Engineer: The site is a lysine-rich helix and a neighboring strand on a MutT/NUDIX family protein. How can a nanobody accommodate those charges and the hydrophobic patches among them?

Target: MTSKNRAALIIIDDSKILLVHRFKNGEEYYVFPGGGIEEGESVEDAATREAKEETGLDVTISKKIWENKNNDRIEYYFLVDKFSGELATEIGGPEQKTQSADNVYRLEWVVIDKIKDLKLLPEEIKLKLLKNYQSGSLV

Starting nanobody, numbered sequentially rather than by antibody convention: QVQLVESGGGLVQSGDSLRLSCTASGRTSDIALMGWYRQAPGKRRELVADISSSGNIDYADSVKGRFTISRDNTKDTVYLQMNSLKPEDTAVYYCNAVTRLSIRFYWGKGTQVTVSS

Co-folded model of the target and the binder:
């Protein structure tokens, strides 16, 4: 069985990164904003669409910076060059309507130096983010 | 603690190949990522390629299709096969490793690659 490939965004403002903070079934963790790539949609178009849907922001993609193979899907990570607009007060798309005490989503600007102490998934991308931020290679 | 030792650099001509190796020693079981960065004079350090313990690989656009990263887990060694070398690839190449349980970054001392036209 295959699931849709995913486009996700690395949106950095100063020393902070925009993440989705989740509480789901008693578990607290963070993920990168993003979502599934639709049929006939380029990976770059999916990233721009998902940024608008998930965060409310209009983004300019700098480049596809990482890929992560997860079982039978590929997750593409896009470094954002610029963004504009106001951060959404609600996460868009189907997940917005499923919030409950056991399934909560929130957008947060998180100081990058603090993410090592957070459960940010996927872990391999968390490590790449920290590595490239510390080395000065993320710009 | 982890120590990284690079080898395989040298002076070659445009179009040649080189193979870099990086051997990790010390407390290597916690390594989650290994990879290669490079720095040319007057430029910032940039990612070339990395490989995770699960086999996920990333390349910089400038080397994709010409360079191949691979890993030998039995020797804690990562290789960078560099084909079709160009003068623009001239740089010091640094091995890097990241540990998972106590997130730490380790760097080798680097190995010089010089590509003449």
């Amino acid at each position: 069985m295959t699931s849709k490939n995913r486009a996700a965004l690395i949106i950095i403002d100063d020393s902070k990164i925009l993440l989705v903070h989740r509480f789901k079934n008693g578990e607290e963790y963070y993920v990168f904003p993003g979502g599934g790539i639709e049929e006939g949609e380029s990976v770059e178009d999916a990233a721009t669409r998902e940024a608008k849907e998930e965060t409310g922001l209009d983004v300019t993609i700098s480049k596809k910076i990482w890929e992560n193979k997860n079982n039978d899907r590929i997750e593409y990570y896009f470094l954002v060059d610029k963004f504009s607009g106001e951060l959404a007060t609600e996460i868009g798309g189907p997940e917005q309507k499923t919030q409950s005490a056991d399934n909560v989503y929130r957008l947060e600007w998180v100081v990058i130096d603090k993410i090592k102490d957070l459960k940010l998934l996927p872990e391999e991308i968390k490590l790449k983010l920290l590595k490239n931020y510390q080395s000065g290679s993320l710009v | 603690q982890v120590q990284l030792v690079e080898s395989g650099g040298g002076l070659v001509q445009s179009g040649d190949s080189l193979r870099l190796s990086c051997t990790a020693s010390g407390r290597t079981s916690d390594i989650a990522l290994m990879g290669w960065y490079r720095q040319a004079p007057g430029k910032r350090r940039e990612l070339v390629a990395d490989i995770s313990s699960s086999g996920n690989i990333d390349y910089a656009d400038s080397v994709k299709g010409r360079f191949t990263i691979s890993r030998d887990n039995t020797k804690d060694t990562v290789y960078l096969q560099m084909n079709s070398l160009k003068p623009e690839d001239t740089a010091v190449y640094y091995c890097n490793a990241v540990t998972r349980l106590s997130i730490r970054f380790y760097w080798g001392k680097g190995t010089q690659v010089t590509v003449s036209s």

Analyst: The structures here are models, so every effect on binding is a prediction. Each candidate is compared with the template, the best design so far.

Engineer: The binder's Asp50, in CDR2, forms a salt bridge with the target's Lys131. Does alanine in its place reduce affinity?

Analyst: Yes, predicted affinity falls sharply, and no reliable pose emerges. A methyl group probably leaves the lysine short of a polar partner.

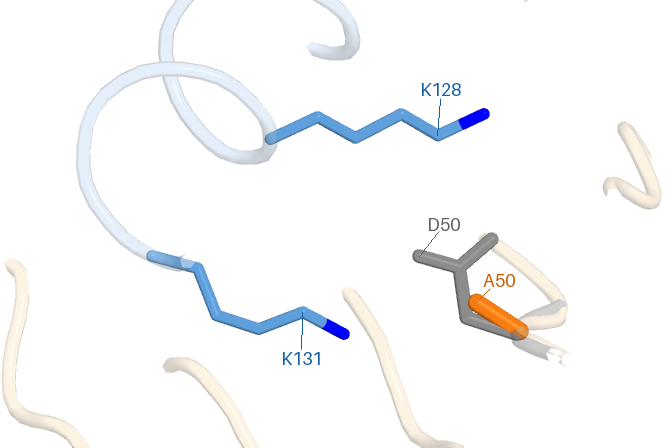
Alanine in place of Asp50, overlaid on the template's pose near Lys128 and Lys131, with the old side chain gray, the new orange and target residues blue. In every panel, a dashed line is a polar contact in that particular model; only those that persist from model to model count as bonds in the text.

Engineer: Leu33 in CDR1 rests against the target's Leu127 and Lys128, while Ser52 in CDR2 hydrogen-bonds to its Glu124. How's binding affected by asparagine and glycine, respectively?

Analyst: Very negatively, in the prediction. The complex becomes uncertain. Lost hydrophobic packing or a looser loop could be responsible, but the substitutions can't be separated.

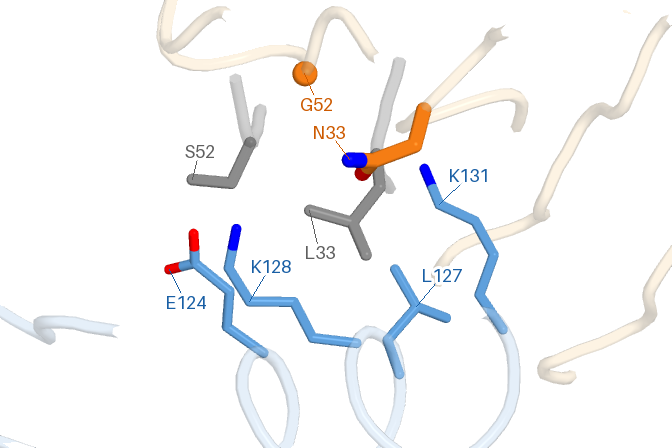
Asparagine at 33 and glycine at 52, with the target's Glu124, Leu127, Lys128 and Lys131.

Engineer: Asp58 in CDR2 touches the target's Trp66, hydrogen-bonds to its Glu67 backbone and pairs with Lys128. State how proline there alters the interaction.

Analyst: The modeled interaction is greatly diminished, with no dependable pose. Proline lacks the carboxylate and may distort the binder's backbone.

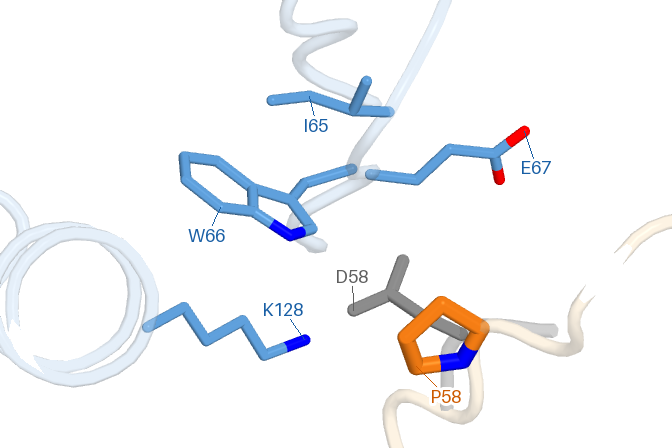
Proline in place of Asp58, near the target's Trp66, Glu67 and Lys128.

Engineer: Asn96 in CDR3 touches and hydrogen-bonds to the target's Lys131. Does aspartate there weaken or strengthen the association?

Analyst: Strengthens it, as computed, and this becomes the template. The contact turns into a salt bridge, likely helping by adding complementary charge without changing shape.

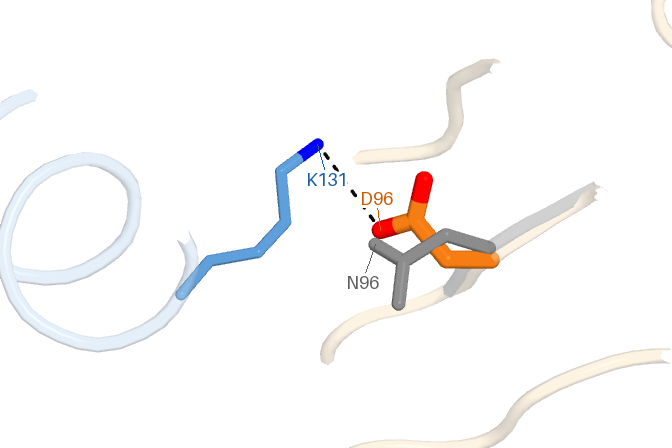
Aspartate in place of Asn96, beside the target's Lys131.

Engineer: Does tryptophan in place of Asp58, which links the target's strand to Lys128, reduce affinity?

Analyst: Yes, expected affinity drops steeply. Tryptophan lies against the target's Ile65 and Trp66 and bonds to the Ile65 backbone. That apparently can't replace the Lys128 and Glu67 interactions.

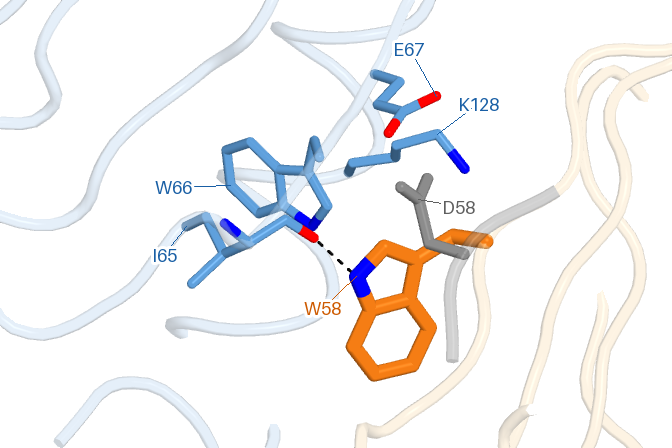
Tryptophan in place of Asp58, with the target's Ile65, Trp66, Glu67 and Lys128.

Engineer: How's binding affected by valine alone in place of Leu33, against the target's Leu127 and Lys128?

Analyst: Positively, by prediction, so valine is carried forward. It contacts Lys128 and Lys131, while the binder's Tyr37 gains a hydrogen bond to Lys131 and its Ser54 a backbone bond to Glu124. A smaller hydrophobic group may let the surfaces settle together.

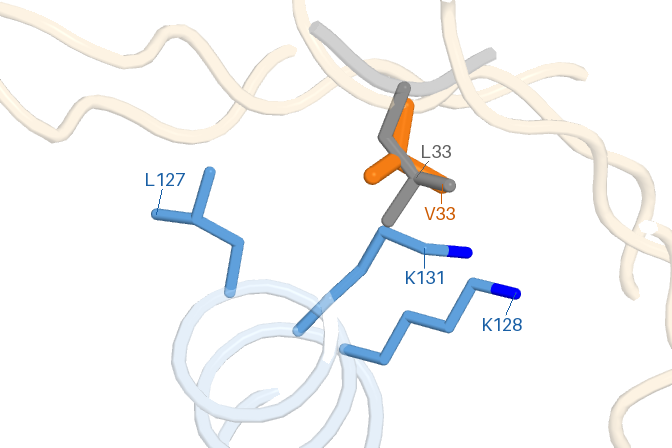
Valine in place of Leu33, near the target's Leu127, Lys128 and Lys131.

Engineer: Ser102 in CDR3 has no persistent target contact. State how glutamine there alters the interaction.

Analyst: It leaves the predicted interaction essentially unaltered. Glutamine finds no partner either, and serine stays.

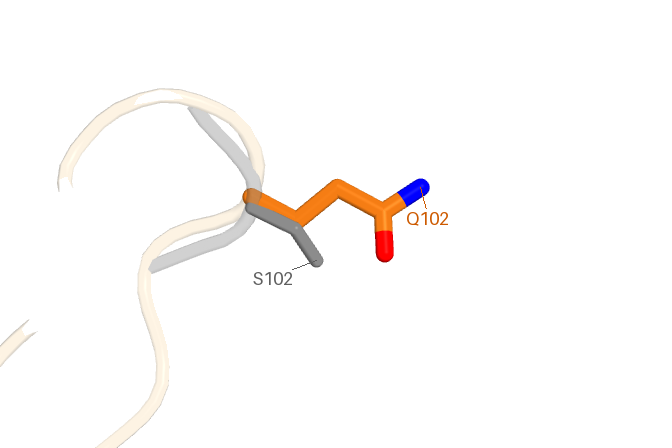
Glutamine in place of Ser102, with no target residue close enough to show.

Engineer: Asp50 now pairs with both Lys128 and Lys131 of the target. Does tyrosine there weaken or strengthen the association?

Analyst: Weakens it greatly in the model, which gives no credible pose. The ring is probably too bulky between those lysines.

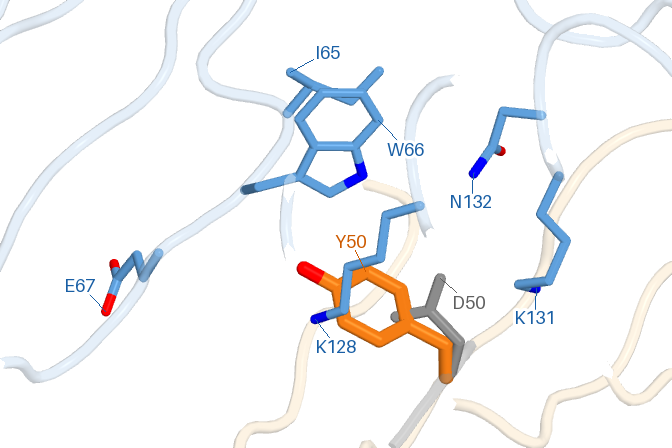
Tyrosine in place of Asp50, overlaid on the template's pose near the target's Lys128, Lys131 and Asn132.

Engineer: Phe105 in CDR3 covers the target's Leu130, Lys131 and Gln134. Does leucine there reduce affinity?

Analyst: Yes, modeled affinity decreases. Leucine reaches only Lys131, and the binder's Asp96 and Ile103 lose packing against Lys131 and Leu130, respectively. The broad ring seems to support its neighbors too.

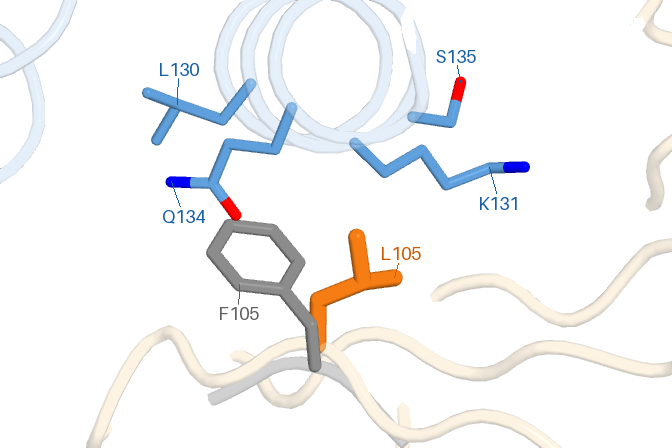
Leucine in place of Phe105, with the target's Leu130, Lys131 and Gln134.

Engineer: How's binding affected by asparagine in place of Asp58, the partner of the target's Trp66, Glu67 and Lys128?

Analyst: Negatively, as predicted, though less severely than with proline or tryptophan. Trp66 packing survives, but the salt bridge becomes a hydrogen bond and the Glu67 bond disappears. With shape preserved, charge appears to matter.

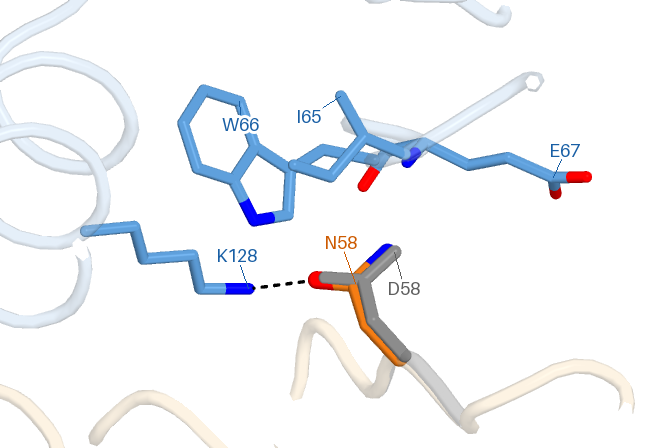
Asparagine in place of Asp58, near the target's Trp66, Glu67 and Lys128.

Engineer: Ser53 in CDR2 only grazes the target's Glu124. State how aspartate there alters the interaction.

Analyst: The computed interaction is enhanced, making this the template. The contacts don't explain why: aspartate sits near the like-charged Glu124, and the binder's Ser54 loses its backbone bond to that residue.

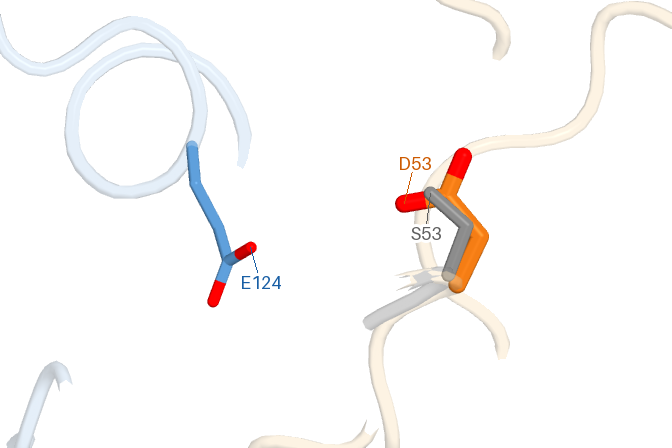
Aspartate in place of Ser53, beside the target's Glu124.

Engineer: Ile57 in CDR2 makes no lasting target contact. Does threonine there weaken or strengthen the association?

Analyst: It's predicted to do neither, so isoleucine stays. Threonine doesn't engage the target either. Elsewhere, the binder's Asn56 gains packing against Asn68, while its Arg44 loses a bond to the Gly136 backbone.

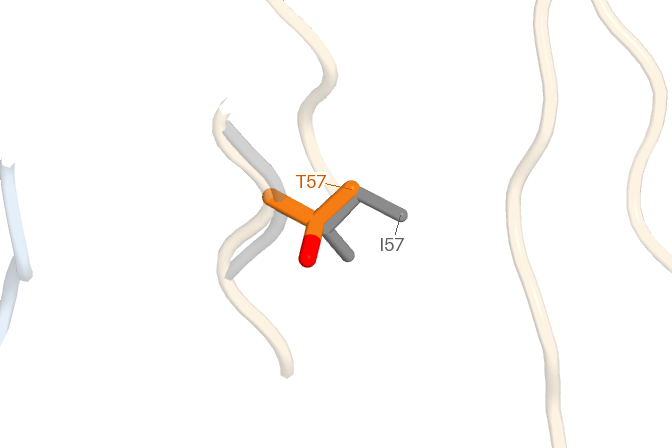
Threonine in place of Ile57, with no target residue close enough to show.

Engineer: Asp50 bridges the target's Lys128 and Lys131, and Ser52 bonds to its Glu124. Do glutamine at 50 and alanine at 52 together reduce affinity?

Analyst: No, predicted affinity increases, and both enter the template. Gln50 lies along Lys128 and hydrogen-bonds to Lys131 and Asn132. Ala52 still touches Glu124, and the binder's Asn56 gains packing against Asn68 and Lys69. Neither substitution can be credited alone, but position 50 apparently can manage without charge, given a slender polar side chain.

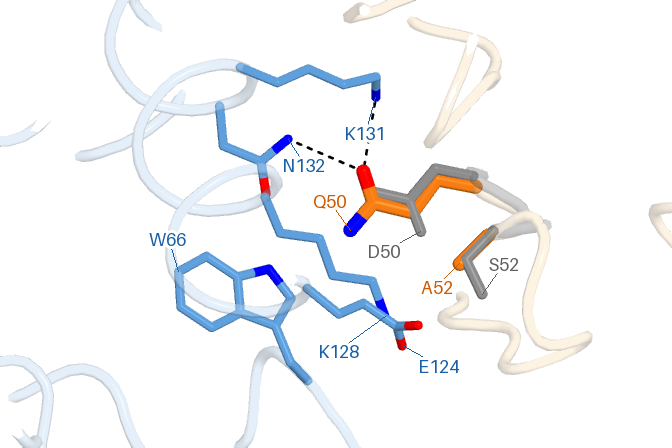
Glutamine at 50 and alanine at 52, with the target's Glu124, Lys128, Lys131 and Asn132.

Engineer: Val33 meets the target's Lys128 and Lys131, and Ile103 in CDR3 meets its Lys116, Leu127 and Leu130. How's binding affected by lysine at 33 with valine at 103?

Analyst: Very negatively in the model, which settles on no convincing pose. Repulsion between lysines is plausible, though reduced packing at 103 could contribute.

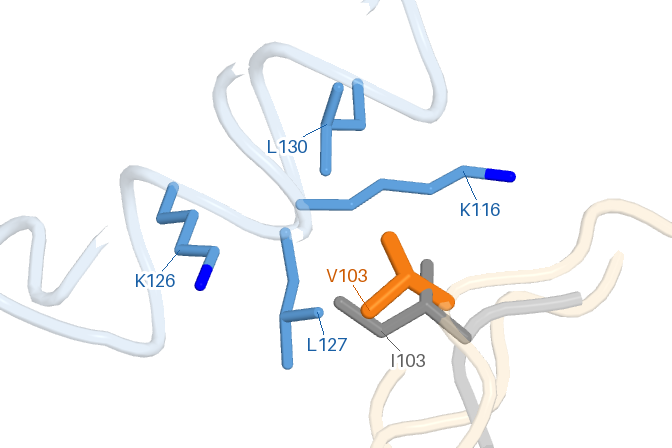
Valine in place of Ile103, overlaid on the template's pose near the target's Lys116, Leu127 and Leu130.

Engineer: State how glutamate in place of Asp58, beside the target's Trp66, Glu67 and Lys128, alters the interaction.

Analyst: The predicted interaction is greatly diminished. Trp66 packing and the Lys128 salt bridge remain, but the Glu67 backbone bond goes, and the binder's Gln50 and Asn56 lose packing. Length seems to matter as well as charge.

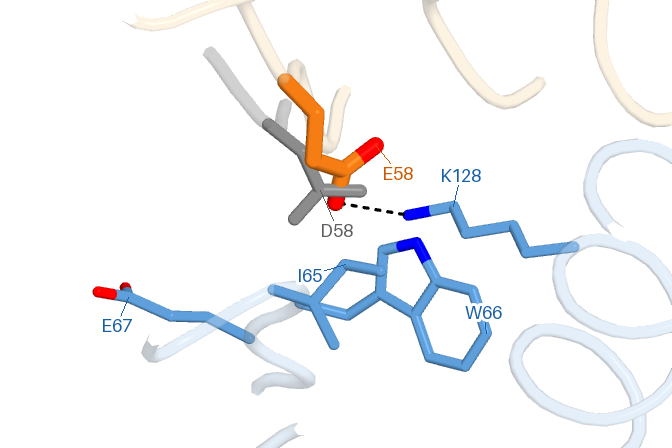
Glutamate in place of Asp58, near the target's Trp66, Glu67 and Lys128.

Engineer: Gly35 in CDR1 just brushes the target's Lys131, and Ile103 sits against its Lys116, Leu127 and Leu130. Do serine at 35 and tyrosine at 103 weaken or strengthen the association?

Analyst: They weaken it greatly, as computed. Ser35 bonds to Lys131, and Tyr103 keeps isoleucine's partners while adding hydrogen bonds to Glu123 and Lys126. However, the binder's Val33, Tyr37 and Arg100 lose packing. Extra bulk at either position may disturb the fit.

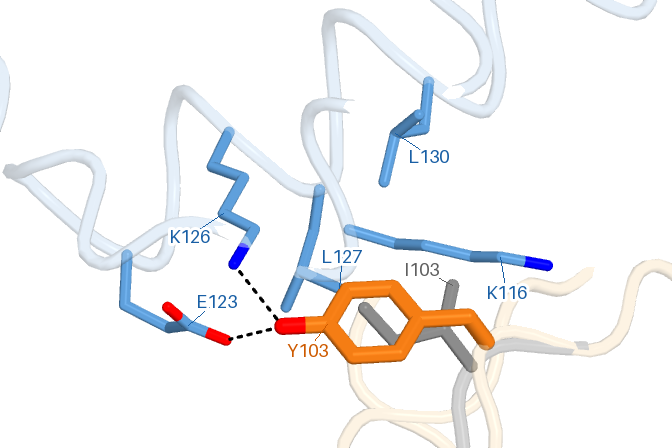
Tyrosine in place of Ile103, with the target's Lys116, Glu123, Lys126, Leu127 and Leu130.

Engineer: Which design is best overall?

Analyst: The one carrying Val33, Gln50, Ala52, Asp53 and Asp96, with a confidently modeled interface and far better predicted binding than the start.

Final sequence: QVQLVESGGGLVQSGDSLRLSCTASGRTSDIAVMGWYRQAPGKRRELVAQIADSGNIDYADSVKGRFTISRDNTKDTVYLQMNSLKPEDTAVYYCDAVTRLSIRFYWGKGTQVTVSS

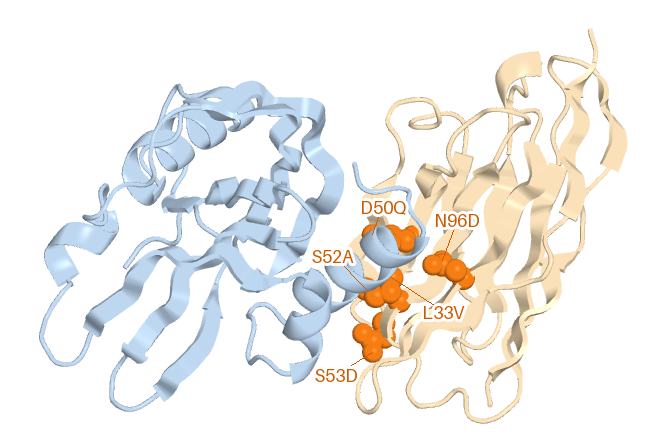
The final complex, with the target pale blue, the binder pale orange and the substituted side chains as orange spheres.

Engineer: What does this target want from a binder?

Analyst: The predictions favor closely fitted partners for its Lys128 and Lys131. On the binder, that means aspartate at 58 and 96, a compact hydrophobic residue at 33, and a slender polar one at 50, best as glutamine accompanied by Ala52. Phe105 and Ile103 cover the hydrophobic patch around the target's Leu127 and Leu130. Aspartate at 53 is favored for unclear reasons, while 57 and 102 tolerate the substitutions tried.

The models argue against alanine or tyrosine at 50, leucine at 105, and changing the charge or length at 58. Asparagine or lysine at 33, glycine at 52, serine at 35, and valine or tyrosine at 103 are suspect, though only on evidence from paired substitutions.